Target, a VOC domain-containing protein from unclassified Pseudofrankia (possibly one domain of it): MQLPKELGDIPVTFTHFCYLTRDLEHSTASLRALGVRDLERVDFGMGVYVIAELPNGAGMAGEASPGALRIELLSPTSEGNIYSDHLARYGPGLHHIGILVPDFDQYLEAFTKAGCEIVFDMQREALVAAADSVDGASKDAFLENHPTYKMCYLDCSAVGFPTIEMVSL
Starting binder, a nanobody (VHH): QVQLVESGGGLVRPGGSLRLSCAASGSSLIFDFMGWYRQAPGKQRELVARITFSGYTNYADSVKGRFTISRDNAKNAVYLQMNSLKPEDTAVYYCNAGFAFAGLLDYWGQGTQVTVSS

The two are predicted to dock like this:
């Protein structure tokens, strides 16, 4: 897949890789056994995930960059969502690469022209409506504070690339 | 536990300057975004400025040209330089930072008062 040339003028932030697991507890314990720290646990209704950074041996004092590989380990908690469907079809593994973009509509147009297709389109209202958790308070507060928030998943398999989670604030 | 701690607020005359700082504790993960919101009495909280890990910035129209946001990724800290302050800038200023994951995760500071008054 080729990214559109317009992206070179406006920075995109890579945020994470998402790895789906059937057993979040076991996968988390395995990371801890390898010495991985700073695990954040988030229940977002459709699943639970843990955020971790794998050590980067380059630990560059002068780099300002995090340099570390950021992993979202995710296990779905309900059936019939995009994560549980992926597990059923493909088993555990890489689900998506996350990016934060400065202009959602511009980047969406660029990716779809490149051959990616929207799989899951979450507008502000759709994101609230898609929550399957009774605890939506922090999600609702986030959306109130981030009214221009948009996200989608892009299926880029036709052009040989992993699923992309694209977010704008 | 992640905590965001603001500093640098205070009382200043119109036309003056202040520099707000916010530092994170309890996390070694560098935030995808950091920013400042403000809330005046009787009004809704509003975005003032946001900056992404890669340095992309957004500003409220009311502060463009007067305020500058910056961040230090190594310290996981964000700063707001506020110049040419006006009485309408009077508010509690909140630090916000977080991660752009599905299910979104962000954190808020307790706020610092900025008062612009003769």
């Amino acid at each position: 897949m080729q990214l559109p040339k317009e992206l070179g003028d406006i920075p995109v932030t890579f945020t994470h890789f998402c790895y789906l697991t059937r057993d979040l507890e076991h996968s988390t314990a395995s990371l801890r056994a390898l010495g991985v720290r700073d695990l954040e646990r988030v229940d977002f209704g459709m699943g639970v995930y843990v955020i971790a950074e794998l050590p980067n041996g380059a630990g560059m004092a002068g780099e300002a960059s995090p340099g570390a590989l950021r992993i979202e380990l995710l296990s779905p908690t309900s059936e019939g969502n995009i994560y549980s469907d992926h597990l059923a079809r493909y088993g555990p593994g890489l689900h998506h690469i996350g990016i934060l973009v400065p202009d959602f509509d511009q980047y969406l147009e660029a990716f779809t022209k490149a051959g990616c297709e929207i799989v899951f389109d979450m507008q502000r209202e759709a994101l609230v409506a898609a929550a399957d958790s009774v605890d939506g308070a922090s999600k609702d507060a986030f959306l109130e504070n981030h009214p221009t928030y948009k996200m989608c998943y892009l299926d880029c398999s036709a052009v040989g690339f992993p699923t992309i989670e694209m977010v704008s604030l | 536990q992640v905590q965001l701690v603001e500093s640098g607020g205070g009382l200043v005359r119109p036309g003056g300057s202040l520099r707000l700082s916010c530092a994170a504790s309890g996390s070694s993960l560098i935030f995808d975004f950091m920013g400042w919101y403000r809330q005046a009495p009787g009004k809704q909280r509003e975005l003032v400025a946001r900056i992404t890990f890669s340095g992309y910035t957004n500003y409220a129209d009311s502060v463009k040209g007067r305020f500058t946001i910056s961040r230090d990724n190594a310290k996981n800290a964000v700063y707001l330089q506020m110049n040419s302050l006006k009485p309408e800038d009077t508010a509690v200023y909140y630090c916000n930072a977080g991660f752009a994951f599905a299910g979104l995760l962000d954190y808020w500071g307790q706020g610092t008062q900025v008062t612009v008054s003769s």

Residues were numbered sequentially along each chain as shown, not by an antibody scheme. Both the structures and the binding changes were computed, by a model that judges predicted interfaces; nothing here was measured.

The predicted site on the target mixed greasy surface (I51, L100, F142, V167, L169) with polar and charged residues (D38, E40, R70, E72, H146). In the starting design, the binder's CDR1 lay along D38, I51, E53 and R70, with D32 in a salt bridge to R70. CDR2 reached T13, P66 and L100. CDR3 filled the centre: A100 against L100 and V167, F101 against H16, Y49, I51 and R70, and L104 against F142 and Y149. This design was the first template, and each mutant was compared with the template of its moment.

## Mutant 1

S27->W + D32->N + Y56->W was predicted to destabilize the complex by a large margin, so the template stayed. In the template, D32 paired with target R70 and touched T15, while Y56 lay against P11 and P102. The model found no reliable placement for the mutant. Asparagine has no charge to offer R70, which may have contributed, but the three replacements were not separated.

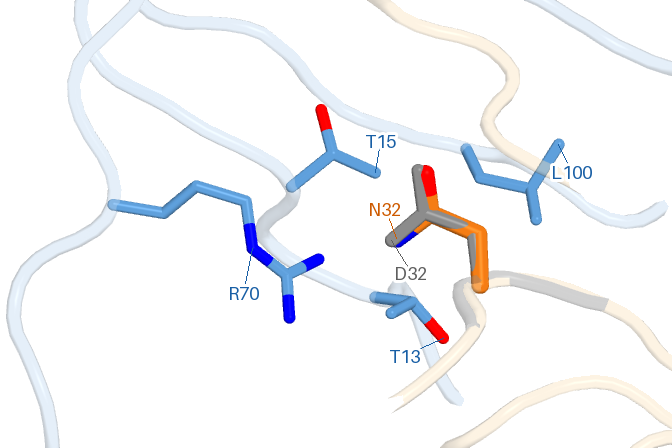
Close-up of D32->N laid onto the earlier design's pose, with the old side chain gray, the new one orange and target residues T13, T15, R70 and L100 blue. Each close-up shows one of several predicted models, with close polar atoms joined by dashes; the text goes by what most predictions agree on, which may be fewer bonds.

## Mutant 2

L29->M + D32->M + G103->W was strongly disfavored by the calculation, and the template was kept. L29 had sat against target D38, I51 and E53, and G103 had only grazed F44. Again no dependable pose emerged. Methionine at 32 also lacks the charge that paired with R70, a plausible part of the loss, though either companion could have mattered.

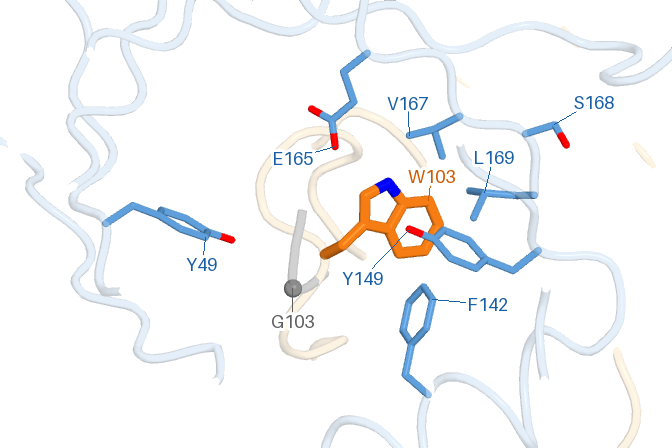
Close-up of G103->W laid onto the earlier design's pose, near target residues Y49, F142, Y149, E165, V167, S168 and L169.

## Mutant 3

D32->E + F53->L + L105->S left the modelled interaction about where it was, and the template did not change. E32 kept the salt bridge to target R70, as its like charge would allow. L53 held P66 more loosely than F53 had, and S105 lost the packing on V42. The binder shifted somewhat, gaining contacts at E53 and H146 while losing others at Y49, I51 and V167.

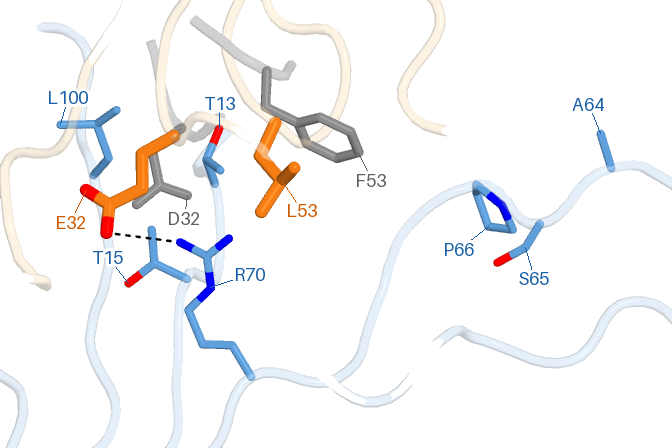
Close-up of F53->L and D32->E, with target residues T13, T15, A64, S65, P66, R70 and L100.

## Mutant 4

With F53->S + S54->N + G103->P, the modelled interface improved, and this mutant became the template. S53 gave up F53's packing on target P66. N54 kept the hydrogen bond to T13 and added packing there, while P103 settled against L127 and F142, where glycine had no side chain to offer. That added contact may have helped, but the gain belongs to the three replacements together.

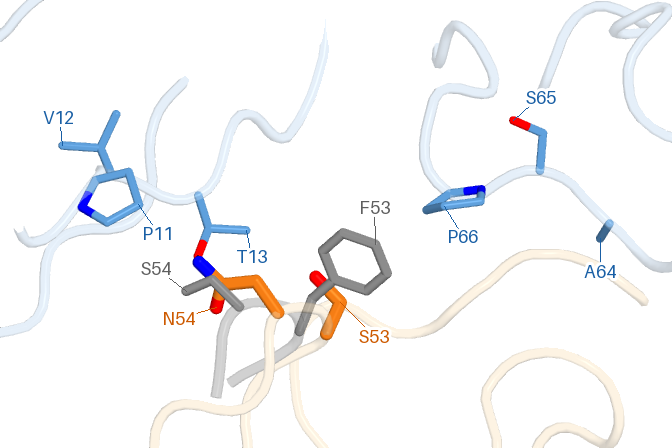
Close-up of S54->N and F53->S, with target residues P11, V12, T13, A64, S65 and P66.

## Mutant 5

L29->Y + T52->Y weakened the modelled interaction, so the template stood. Y29 gained hydrogen bonds to the backbone of target R37, D38, L39 and I51, and Y52 packed on L100. Meanwhile S28 lost its hydrogen bonds to D38, and I30 lost its backbone bond to E53. The larger side chains may have disturbed these neighbours, an inference that leaves the two replacements unseparated.

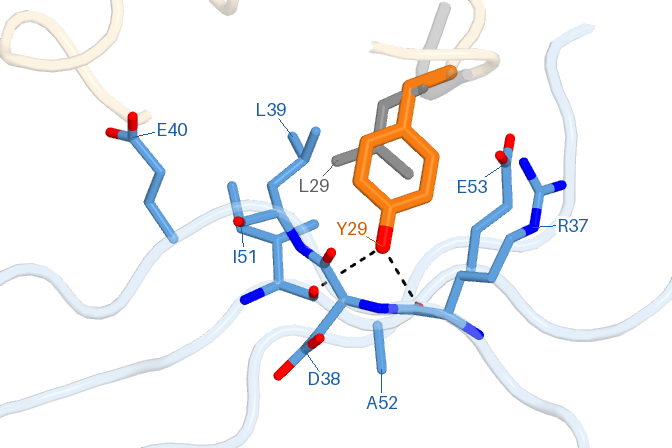
Close-up of L29->Y, with target residues R37, D38, L39, E40, I51, A52 and E53.

## Mutant 6

S28->T + D106->E produced essentially no change in the calculation, and the template was retained. T28 lost the hydrogen bonds S28 had made to target D38. E106 kept D106's hydrogen bond to H146 and its packing on F142, and added packing on H146. The retained acid at 106 may have helped hold the balance.

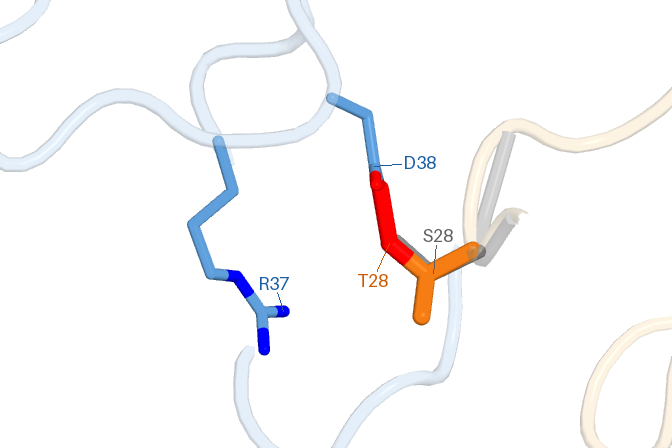
Close-up of S28->T, with target residues R37 and D38.

## Mutant 7

F101->Y + D106->T was predicted to destabilize the complex, and the template was not replaced. Y101 kept most of F101's packing, on target T15, H16, I51 and E72, but lost R70. T106 lost the hydrogen bond to H146 and most of the contact with F142. Threonine is shorter than aspartate and uncharged, which may explain part of the drop.

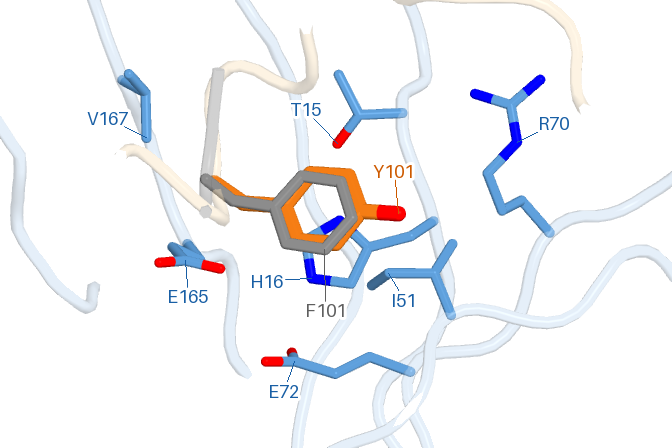
Close-up of F101->Y, with target residues T15, H16, I51, R70, E72, E165 and V167.

## Mutant 8

For S27->N + A100->F + P103->M, the modelled interface deteriorated badly, and the template was kept. A100 had fitted against target L100 and V167; F100 ended up at S138, and M103 moved from L127 and F142 to H16 and E165. S27's hydrogen bond to E40 also vanished. The binder had taken a different pose, perhaps because phenylalanine was too large for alanine's place.

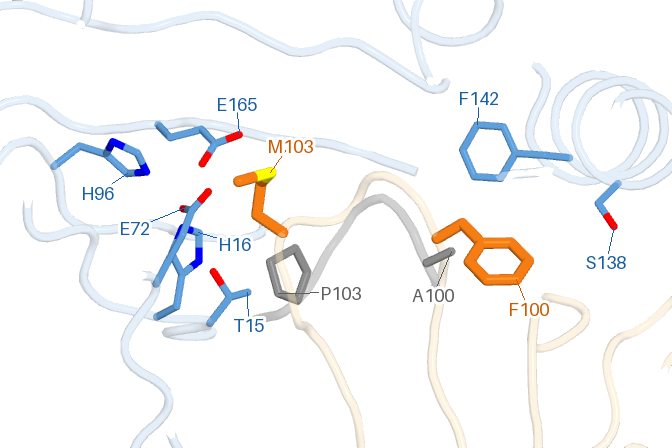
Close-up of P103->M and A100->F, with the old binder laid onto the new pose and target residues T15, H16, E72, H96, S138, F142 and E165.

## Mutant 9

T52->F + F99->E + Y107->K was heavily disfavored by the calculation, leaving the template in place. F52 gained packing on target L100, and E99 formed a salt bridge with R70. K107, however, lost Y107's hydrogen bond to E40, and N54 lost its packing on T13. These contacts do not readily account for so large a fall.

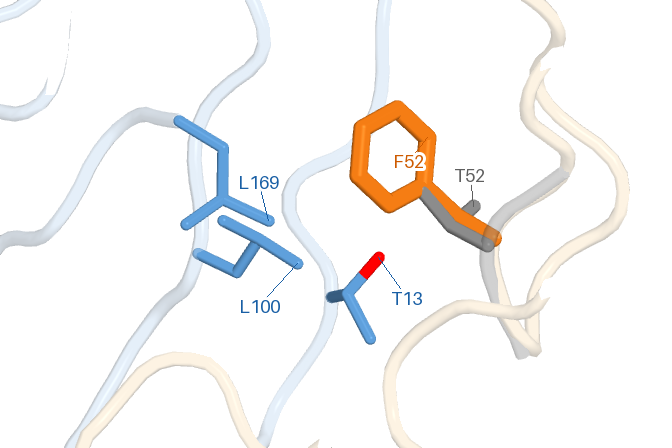
Close-up of T52->F, with target residues T13, L100 and L169.

## Mutant 10

T52->Y + F101->Y made the modelled interaction weaker, and the template carried on. Y52 packed on target L100. Y101 kept T15, H16 and I51 but lost R70 and E72. Elsewhere, N54 lost its packing on T13 and A100 its backbone hydrogen bond to Y149. Tyrosine's extra bulk at 52 may have disturbed the nearby loop, though the mutant cannot divide the blame.

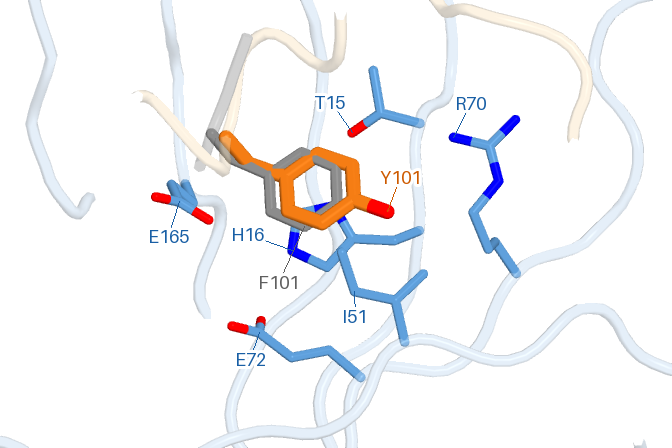
Close-up of F101->Y, with target residues T15, H16, I51, R70, E72 and E165.

## Mutant 11

S28->T + F101->S + D106->E was favored by the calculation and became the new template. S101 gave up F101's broad packing, but hydrogen-bonded to target E72 and, through its backbone, to Y49. T28 kept a hydrogen bond to D38, and E106 kept H146. Since S28->T + D106->E had made no difference on the same template, the gain points to F101->S, at least in their company. A small polar side chain probably suits E72 better than a ring.

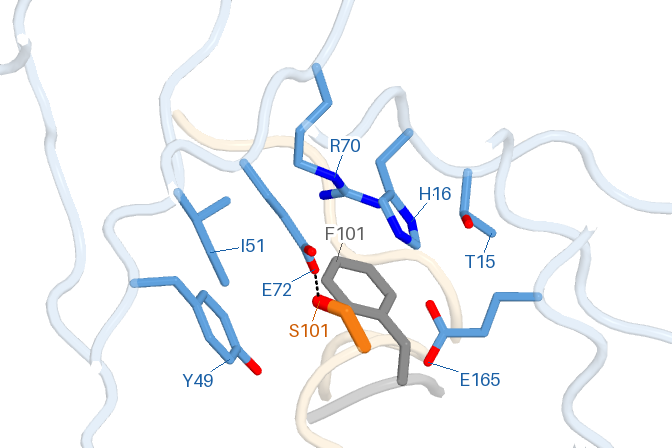
Close-up of F101->S, with target residues T15, H16, Y49, I51, R70, E72 and E165.

## Mutant 12

F33->Y + Y56->R + A100->R brought a large predicted loss, and the template remained. F33 had packed on target L169, Y56 on P11 and P102, and A100 on L100 and V167. The model could not place the mutant convincingly. A long, charged arginine is a poor match for the greasy surface beside A100, one likely reason among three replacements.

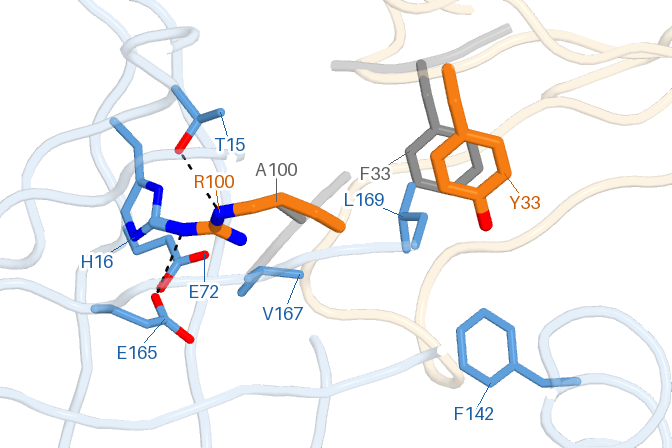
Close-up of A100->R and F33->Y, with target residues T15, H16, E72, F142, E165, V167 and L169.

## Mutant 13

I30->N + R50->L + A102->I came out level with the template, which was kept. N30 retained the backbone hydrogen bonds to target E53 and R70, which do not depend on the side chain. L50 lost R50's packing on L169, while I102 gained M151, Y153, E165 and V167. P103 lost F142 and Y149, so gains and losses may have offset each other.

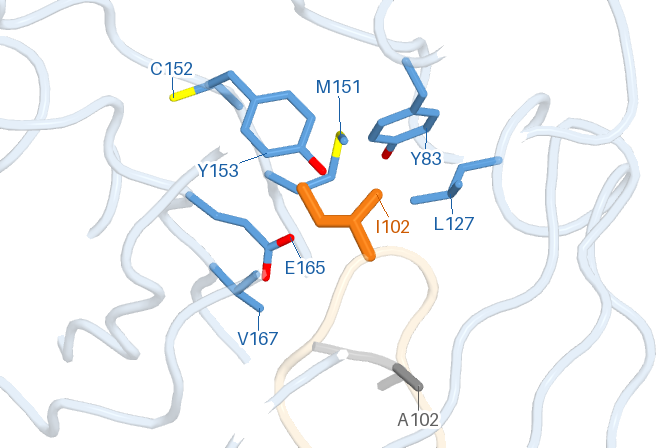
Close-up of A102->I, with the old binder laid onto the new pose and target residues Y83, L127, M151, C152, Y153, E165 and V167.

## Mutant 14

G26->L + I30->F was predicted to destabilize the complex, so the template was unchanged. F30 packed on target E53 but lost the backbone hydrogen bond there, keeping the one to R70. The binder shifted, and T28 lost its contacts with D38. Two larger greasy side chains near polar target residues may have been unwelcome, though neither was tested alone.

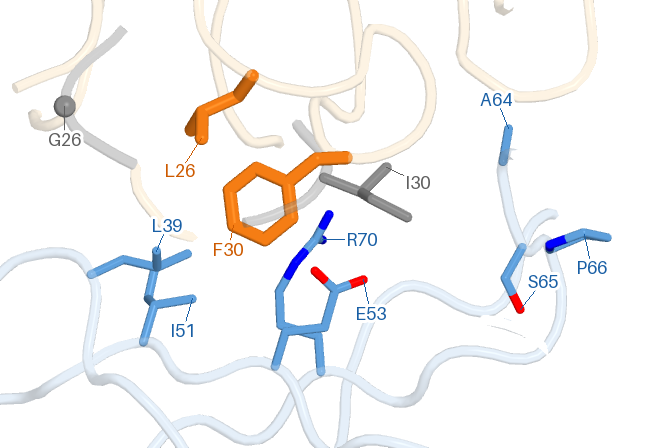
Close-up of I30->F and G26->L, with target residues L39, I51, E53, A64, S65, P66 and R70.

## Mutant 15

I30->R + A102->P strengthened the modelled interaction and was carried forward as the template. R30 kept the backbone bonds to target E53 and R70, and its side chain added a hydrogen bond to the backbone of S65. P102 made a backbone hydrogen bond to Y49 and packed on M151 and E165. Arginine's length and polarity plausibly opened the contact with S65, but credit is shared.

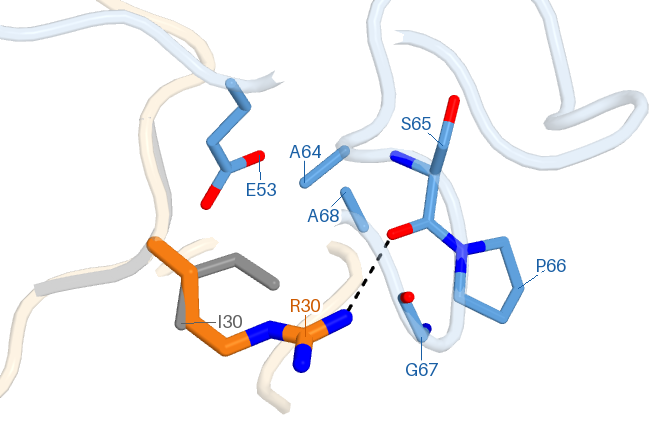
Close-up of I30->R, with target residues E53, A64, S65, P66, G67 and A68.

## Mutant 16

S53->Q + N54->Q + A100->Y sharply worsened the modelled interface, and the template stayed. Q54 lost N54's hydrogen bonds to target T13 and the backbone of V12. Y100 gained T15 and L169 but lost L100, and the binder shifted. Tyrosine's size at a spot filled by alanine is a likely contributor, not a proven one.

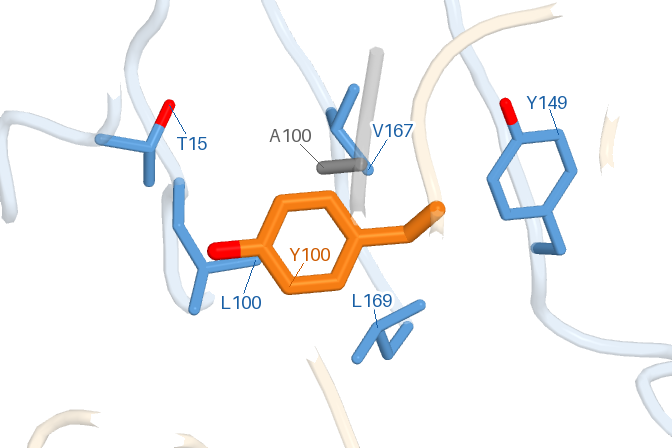
Close-up of A100->Y, with target residues T15, L100, Y149, V167 and L169.

## Mutant 17

T28->V + P103->G was predicted to bind about as well as the template, which was retained. V28 lost both hydrogen bonds to target D38, as expected of a nonpolar side chain at least in part, but packed on R37, G62 and E63. G103 lost P103's packing on A130. Neither loss seemed costly in the model.

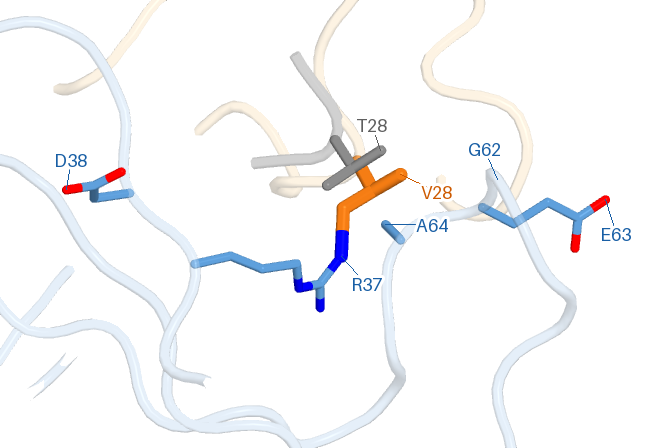
Close-up of T28->V, with target residues R37, D38, G62, E63 and A64.

## The best design and its lessons

The best design overall was mutant 15, computed to bind far better than the start. It carries S28->T, I30->R, F53->S, S54->N, F101->S, A102->P, G103->P and D106->E.
Final binder: QVQLVESGGGLVRPGGSLRLSCAASGSTLRFDFMGWYRQAPGKQRELVARITSNGYTNYADSVKGRFTISRDNAKNAVYLQMNSLKPEDTAVYYCNAGFASPPLLEYWGQGTQVTVSS

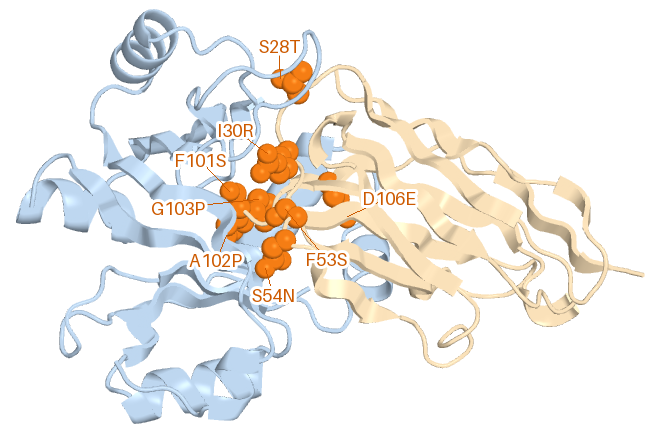
The whole final complex, with the target pale blue, the binder pale orange and the side chains that differ from the start as orange spheres.

The predictions favor an acid at binder position 32, facing target R70: glutamate was tolerated, while both uncharged replacements sat in failed mutants. Position 100 appears to need a small residue against L100 and V167, since phenylalanine, arginine and tyrosine all came with large losses, though always in company. At 101, serine beside Y49 and E72 has the clearest support; tyrosine there accompanied two weaker mutants.

Other lessons are looser. Asparagine at 54 suits T13 and the V12 backbone, and arginine at 30 can reach S65, but both arrived with partners. An acid at 106 keeps H146 engaged, with aspartate and glutamate about equal. Leucine at 29 and threonine at 52 are safer left alone, as their larger or longer replacements appeared only in losing mutants. Positions 28 and 103 look more forgiving: valine and glycine there, together, cost nothing noticeable, although tryptophan and methionine at 103 belonged to failures.

Overall, the predictions favor a binder that keeps its charge opposite R70, places small residues at the centre of CDR3 and uses polar side chains around T13, S65 and E72. They advise against bulk at 100 and against giving up the acids at 32 and 106.